# Mutating a minibinder against a DUF3883 domain

The target was the DUF3883 domain-containing protein from Leuconostoc.

Target sequence: MVQTGRQVDYPALQKQNAIIGFLGEQIVLNYEKNRLKDYPDLAKKVEHVSQTRGDGLGYDILSFDAYGNPIYIEIKTTTQGKVAPFYISDNELTFASQHSNNYFLYRIYNFNDLVDTNDIEFFKLTGHEMKNIELKPISYLATVNDLNKEK

Starting binder sequence: MSEKEEFRLAQKQALEQTVEQLRKDLEANPELKDEVEFVYLVLKGIWGKYPDMQEALEAGKALV

Modelled complex:
């Protein structure tokens, strides 16, 4: 069953990183709806798709530009500074490359607490800028397709 | 309103929304008290330094 709205998934929120990720997503959801306040029909369509449709789509939030064109948003949140590395899946990278013109990654950093928000900052990477980030592989999915090894 | 000010407004909204949802969830299901408290502590920046909920709750007990 796909959850809708801003329900809290307590079993998934048992680690600091999961909670910070959840809060970062809530912040960007609000930010996007506020940006579209002069376009209420569009603001109503802004959707937290990782909650409503599932987390396998390669992005977290569906939003829109002022003309109603879709914008796909991924969010990566850290307590560390601006240059701290982040993890990104192959599915997320593939999605970003397929939507370079209407994809943004929001990087939220210095996320130490939400009560004092003076230190929390962000920047955005476009889908085109995502092509220039440095990647280091850290794990591989292995399968066995042919057990007859030659050579 | 600057982009920075818009982002701070979004942060304030997220705080208010999360606190209200935690209150409702605890009222509807008191068995979630540890989970709700852990999220609340992370919101306040007091216990967000711990790797998981159980460690943060134990540290909180030591401070009382």
């Amino acid at each position: 069953m796909v959850q809708t709205g801003r329900q809290v998934d307590y079993p998934a929120l048992q680690k600091q990183n999961a909670i910070i990720g959840f809060l970062g997503e809530q912040i960007v959801l609000n930010y996007e709806k506020n940006r579209l306040k002069d376009y209420p029909d569009l603001a109503k369509k802004v959707e937290h798709v990782s909650q409503t449709r599932g987390d396998g789509l390669g992005y977290d939030i569906l939003s829109f530009d002022a003309y109603g064109n879709p914008i796909y948003i991924e969010i990566k949140t850290t307590t560390q500074g601006k240059v701290a590395p982040f993890y990104i899946s192959d599915n997320e990278l593939t999605f970003a490359s397929q939507h370079s013109n209407n994809y943004f990654l929001y990087r939220i950093y210095n996320f130490n607490d939400l009560v004092d928000t003076n230190d929390i900052e962000f920047f955005k990477l476009t889908g085109h800028e995502m092509k220039n980030i440095e990647l280091k592989p850290i794990s591989y999915l292995a399968t066995v397709n042919d057990l007859n090894k030659e050579k | 309103m600057s982009e920075k000010e818009e982002f701070r407004l979004a942060q304030k909204q997220a705080l208010e929304q999360t606190v209200e949802q935690l209150r409702k969830d605890l009222e509807a299901n008191p068995e979630l008290k540890d989970e709700v408290e852990f999220v609340y502590l992370v919101l306040k920046g007091i216990w967000g330094k711990y790797p998981d909920m159980q460690e943060a709750l134990e540290a909180g007990k030591a401070l009382v």

All structures and outcomes here were computed from predicted complexes and their interfaces, not measured.

## 1. F7R and E35M

Carrying F7R and E35M, this variant was predicted to bind far worse than the starting design, which remained the running best. Binder F7, in helix 1, had nestled among target I27, Y31, I108, I120 and F122, while E35, in helix 2, had rested against target Y10. The variant could not be placed reliably. Arginine's charge plausibly clashed with the hydrophobic surroundings, although E35M may have contributed.

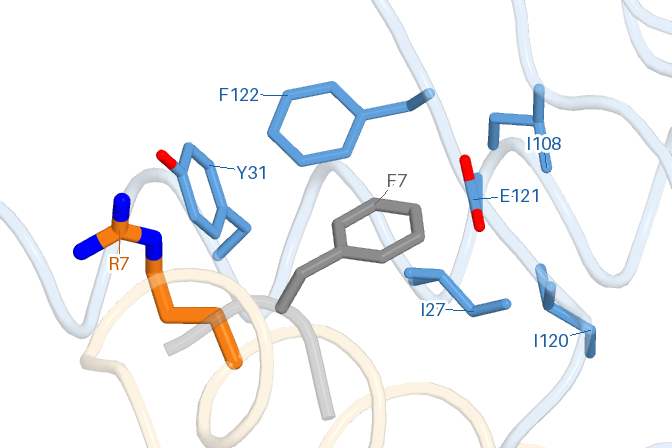
F7R overlaid on the earlier pose near target I27, Y31, I120 and F122, with the old side chain gray, the new one orange and target residues blue. Dashes in these pictures mark polar contacts in a single prediction; a bond that most other predictions lack is treated as absent in the text.

## 2. A10F and Q11N

The pair A10F and Q11N was far inferior by the score and was discarded. In helix 1, binder A10 had fitted against target I27, N30 and Y31, and Q11 had touched I27, L114 and I120 while hydrogen-bonding to T117. No dependable binding geometry emerged. Phenylalanine may have overfilled the alanine's space, or asparagine may have lacked glutamine's reach.

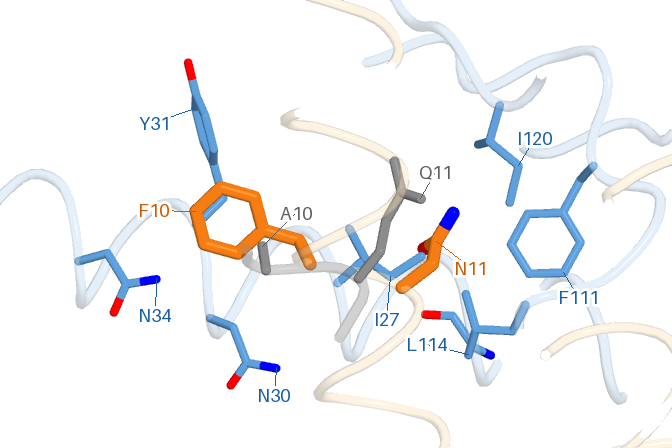
A10F and Q11N overlaid on the earlier pose near target I27, N30, Y31 and I120.

## 3. E37K and L43M

With E37K and L43M in helix 2, the binder was predicted to bind better and became the running best. Position 37 made no lasting target contact either way. M43 kept the leucine's contact with target L23 and its backbone hydrogen bond to L114, but no longer packed against L114. Binder V42 gained contact with target Q16. Flexible methionine may have let the helix settle, though neither mutation was tested alone.

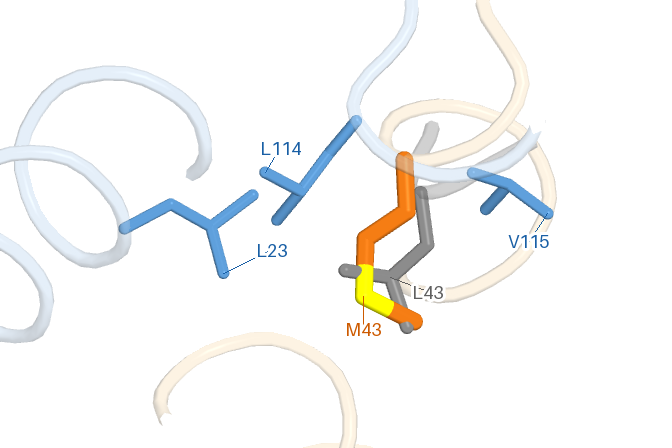
L43M beside target L23, L114 and V115.

## 4. Q13N and E35N

Q13N and E35N gave a variant far inferior by the score, and neither was kept. Binder Q13 had lain against target N30 and hydrogen-bonded to N34, and E35 had touched target Y10. The variant's placement was uncertain. Asparagine, shorter than either original residue, may have missed these partners.

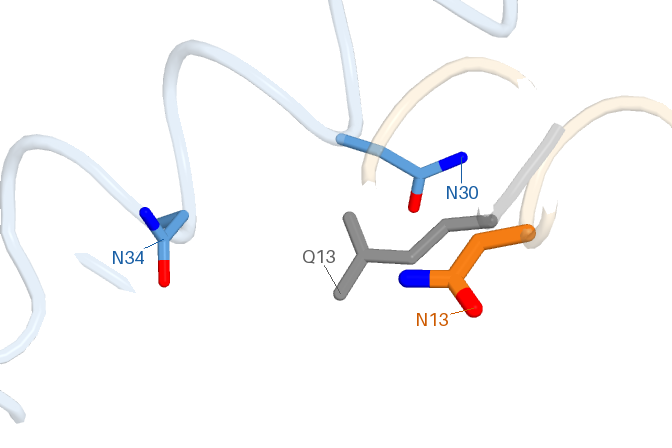
Q13N beside target N30 and N34.

## 5. R8Q and A10K

After R8Q and A10K, predicted binding was far worse, so the running best stood. Binder R8, in helix 1, had hydrogen-bonded to target N118 and the backbone of I120. No trustworthy pose was found. As with phenylalanine earlier, a large residue had replaced binder A10, suggesting little room against target I27, N30 and Y31, but the loss of arginine could also have mattered.

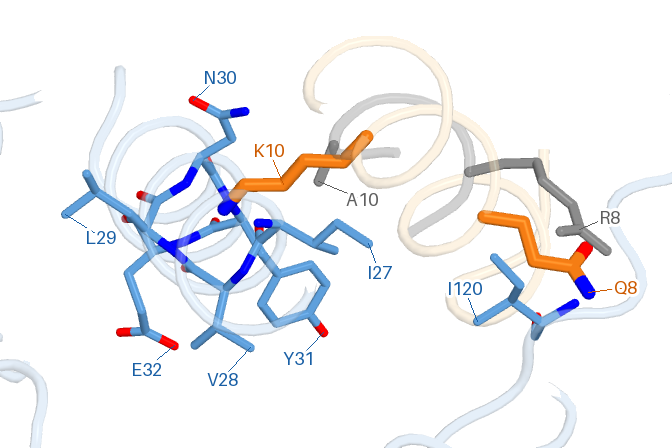
A10K and R8Q overlaid on the earlier pose near target I27, N30, Y31 and I120.

## 6. E6D and V42Y

Combining E6D with V42Y proved far inferior by the score, and both were dropped. Binder D6 still touched target Y31. In helix 2, however, V42 had packed against target Q16 and I19, whereas Y42 only grazed I19. The binder shifted, gaining some contacts but losing the hydrogen bonds from its Q11 to target N118 and I120. The tyrosine ring was probably too bulky for the valine's place.

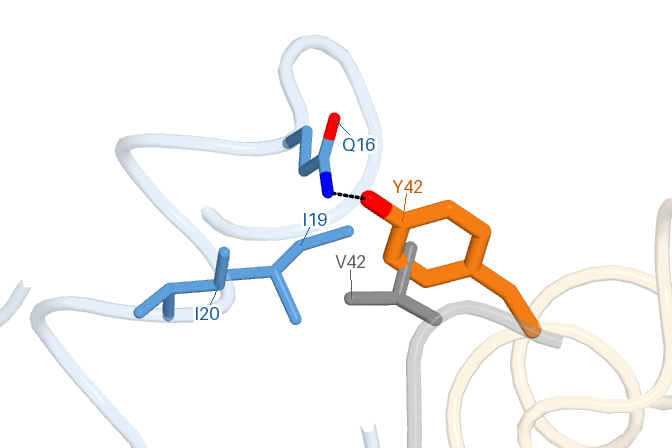
V42Y beside target Q16, I19 and I20.

## 7. L15W and L41D

The variant bearing L15W and L41D was superior by the score and became the running best. Binder L15, in helix 1, had touched target L114 and V115, but W15 had no persistent partner, nor did either residue at 41. The binder repositioned: its K4 formed a salt bridge with target D119, Q17 hydrogen-bonded to Q26, and F38 reached Q16, while R8 lost its bonds to N118 and I120. Any benefit thus appeared indirect.

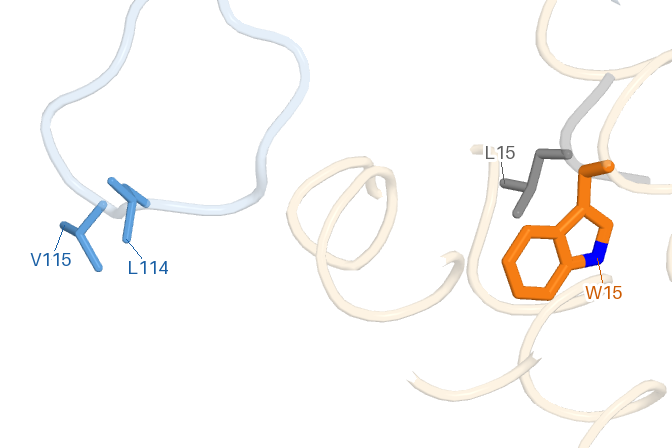
L15W with target L114 and V115.

## 8. I46V and Y50E

I46V together with Y50E was predicted to bind worse and was set aside. Binder V46, in helix 2, retained contact with target F111. In the following loop, Y50 had packed against target I120 and hydrogen-bonded to its backbone, but E50 scarcely reached it. Glutamate presumably could not replace a ring that offered both nonpolar surface and a hydroxyl donor. Binder T18 also lost target L23.

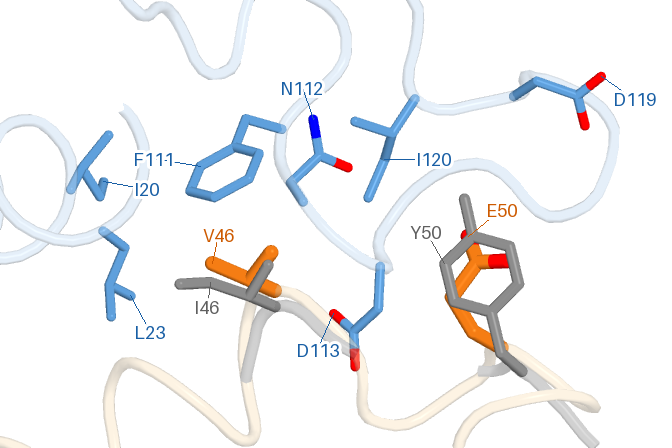
I46V and Y50E near target F111, D119 and I120.

## 9. M43L and Y50L

Introducing M43L and Y50L made the design inferior by the score, leaving the running best unchanged. Binder L43 met target L23 more fully than methionine had, although binder W47 lost that contact. L50 merely brushed target T117, N118 and I120, without tyrosine's hydrogen bond. Hydrophobicity alone seemed insufficient at 50, but the reversal at 43 may have shared the cost.

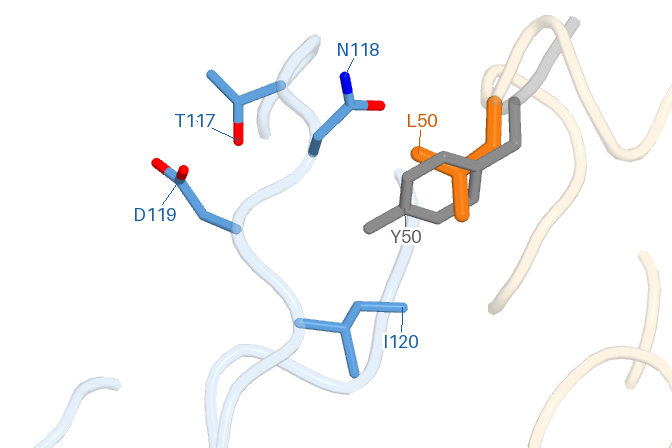
Y50L beside target T117, N118 and I120.

## 10. K4P and K49R

K4P and K49R left predicted binding about level and were not adopted. Proline removed binder K4's salt bridge to target D119. In the binder's loop, R49 kept the lysine's contacts with target D113 and exchanged hydrogen bonds to the N112 and N118 backbones for a salt bridge with D116. Gains and losses may have cancelled, with either cation suiting this acidic target loop.

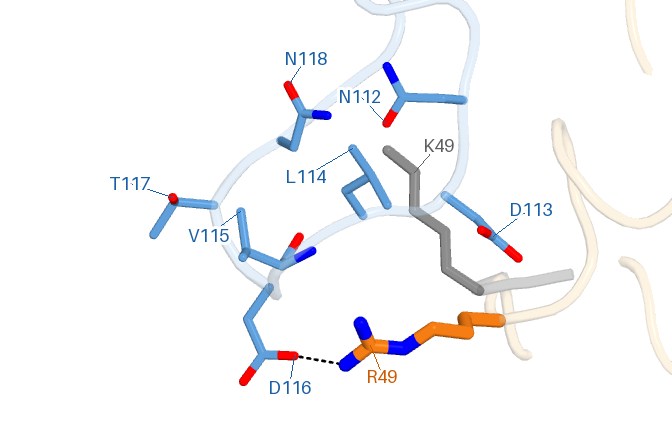
K49R beside target N112, D113, D116 and N118.

## 11. Q11E and I46L

A variant with Q11E and I46L was predicted to bind worse and was not retained. Binder E11 still touched target I27 and I120, and L46 added I20 and N112 to its contact with F111. However, binder F7 lost target I120 and E121, and F38 lost Q16. A charge beside two isoleucines may have been costly, or leucine's different branching may have disturbed the fit.

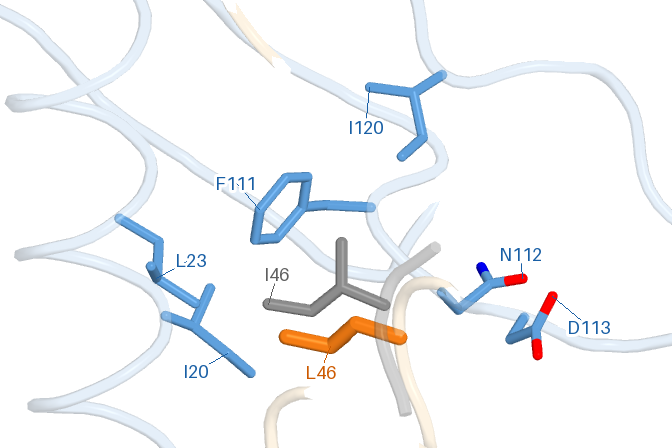
I46L near target I20, F111 and N112.

## 12. W15L and A59R

With W15L and A59R, the design was superior by the score and took over as the running best. Neither position 15 nor 59, in helix 3, engaged the target consistently before or after. Instead, the binder's loop gained hydrogen bonds, from the G48 backbone to target D113 and from K49 to the V115 and D116 backbones. How the mutations caused this was unclear, but tryptophan was evidently not needed here.

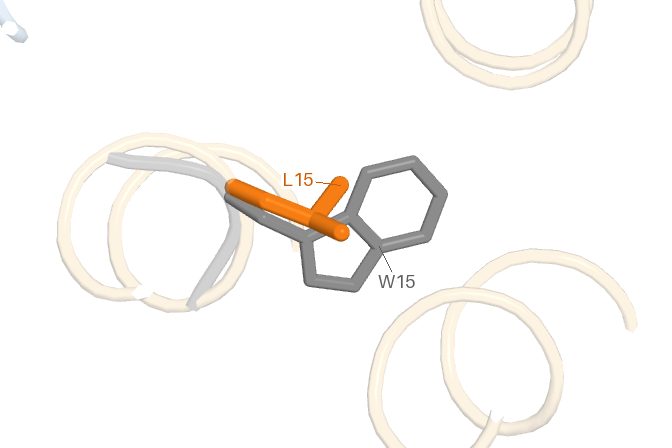
W15L, with no target residue near enough to be drawn.

## 13. E6M and F38E

By the score, E6M plus F38E was comparable to the running best, which was kept. Binder M6 extended beyond target Y31 to N34 and R35. In helix 2, F38 had covered target A12, K15, Q16 and I19, whereas E38 retained only K15 and I19 but formed a salt bridge with K15. Charge pairing may have offset the lost aromatic surface, perhaps helped by methionine's added contacts.

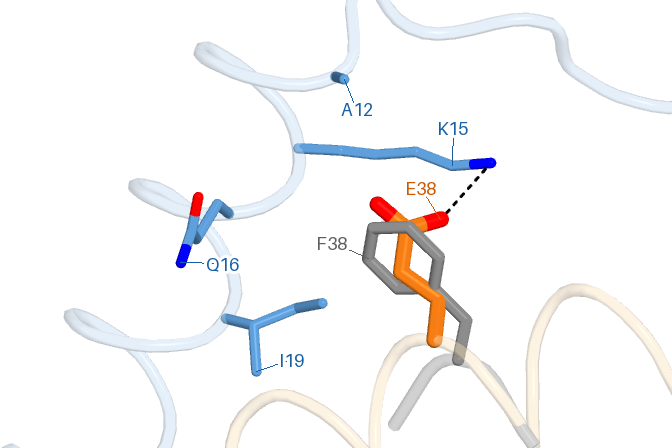
F38E beside target A12, K15, Q16 and I19.

## 14. Q11M and W47E

Q11M and W47E yielded a variant predicted to bind worse, and it was discarded. Binder M11 preserved the contacts with target I27 and I120. W47, in helix 2, had lain against target L23 and F111, but E47 found no stable partner. Replacing a broad indole with a carboxylate beside these nonpolar residues was the likelier cause.

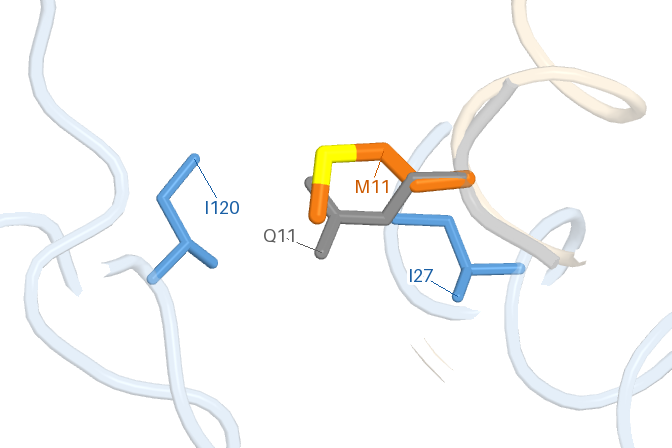
Q11M beside target I27 and I120.

## 15. E6P and V39F

Predicted binding barely changed with E6P and V39F, so neither was carried forward. Binder P6 still touched target Y31. In helix 2, V39 had contacted only target I19, while F39 also reached V8, L13, F22 and L23. There was apparently room for a ring, but the extra packing brought no net gain, possibly because proline strained helix 1.

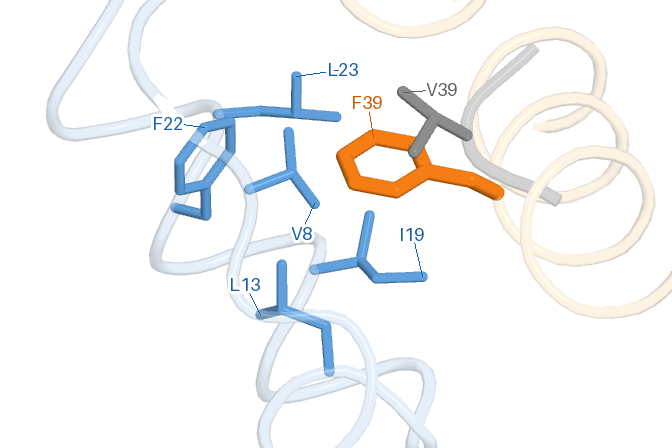
V39F among target V8, L13, I19, F22 and L23.

## 16. E3F and F7K

The combination of E3F and F7K was far inferior by the score and was dropped. Binder F3 touched target Y31 but lost the glutamate's hydrogen bond to it and its contact with F122. K7 kept target Y31 and F122 and formed a salt bridge with E121, yet gave up I27, I108 and I120. Together with F7R, this suggested that a cation could not substitute for the ring's hydrophobic packing.

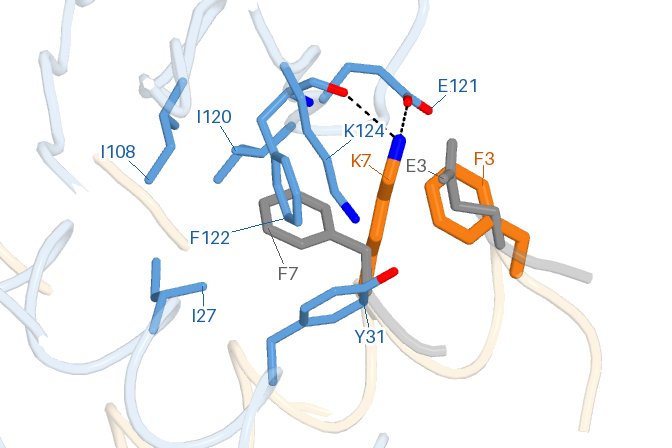
F7K and E3F near target I27, Y31, I120, E121 and F122.

## 17. E6A and T18I

E6A and T18I were predicted to bind about as well as the running best, which stayed. Even alanine at binder position 6 touched target Y31. In helix 1, I18 exchanged threonine's contact with target L23 for F22 and Q26, while binder Q17 lost its hydrogen bond to Q26. The larger nonpolar residue seemed to redistribute contacts without improving the overall fit.

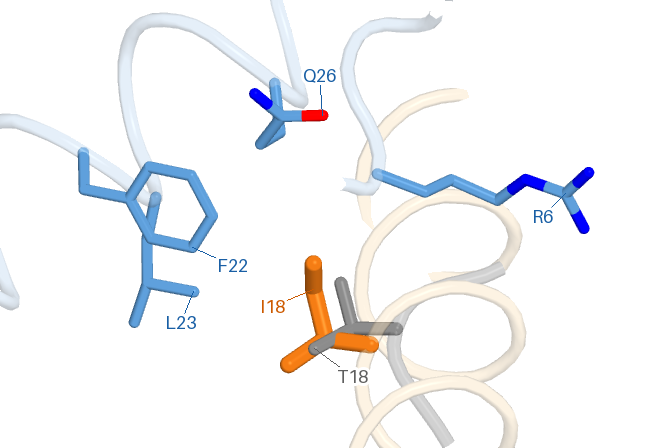
T18I near target F22, L23 and Q26.

## The best design and the target's preferences

The best design was variant 12, predicted to bind far better than the start. It carried E37K, L41D, L43M and A59R, with leucine restored at 15, and its interface was modelled with confidence.

Final binder sequence: MSEKEEFRLAQKQALEQTVEQLRKDLEANPELKDEVKFVYDVMKGIWGKYPDMQEALERGKALV

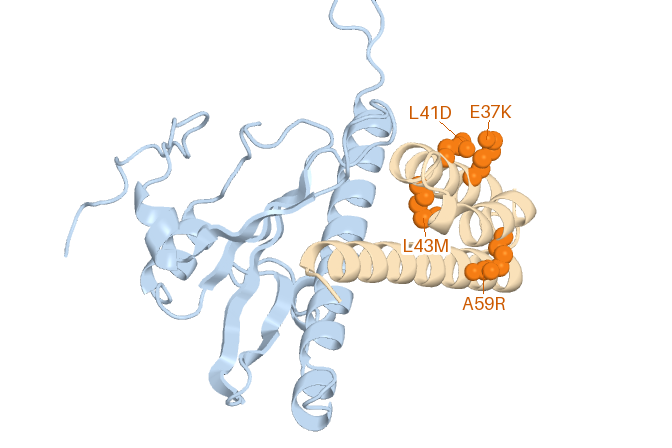
The final complex, with the target pale blue, the binder pale orange and side chains differing from the start as orange spheres.

Of the retained mutations, only M43 touched the target, so the gains probably came from better seating of the binder. Because mutations came in pairs, individual preferences remained inferences.

In helix 1, the predictions favored aromatic F7 among target I27, Y31, I108, I120 and F122, small A10 against I27, N30 and Y31, and glutamines at 11 and 13, the latter long enough to bond to target N34. In helix 2, they favored compact V42 against target Q16 and I19, with M43, I46 and W47 covering target L23 and F111. In the binder's loop, they favored a cation at 49 facing target D113 to N118, and Y50 both packing and hydrogen-bonding at target I120. Binder positions 6, 38 and 39 appeared more permissive.

The predictions disfavored charge at binder positions 7 and 47, bulk at 10 and 42, shortened side chains at 11 and 13, and loss of the tyrosine at 50.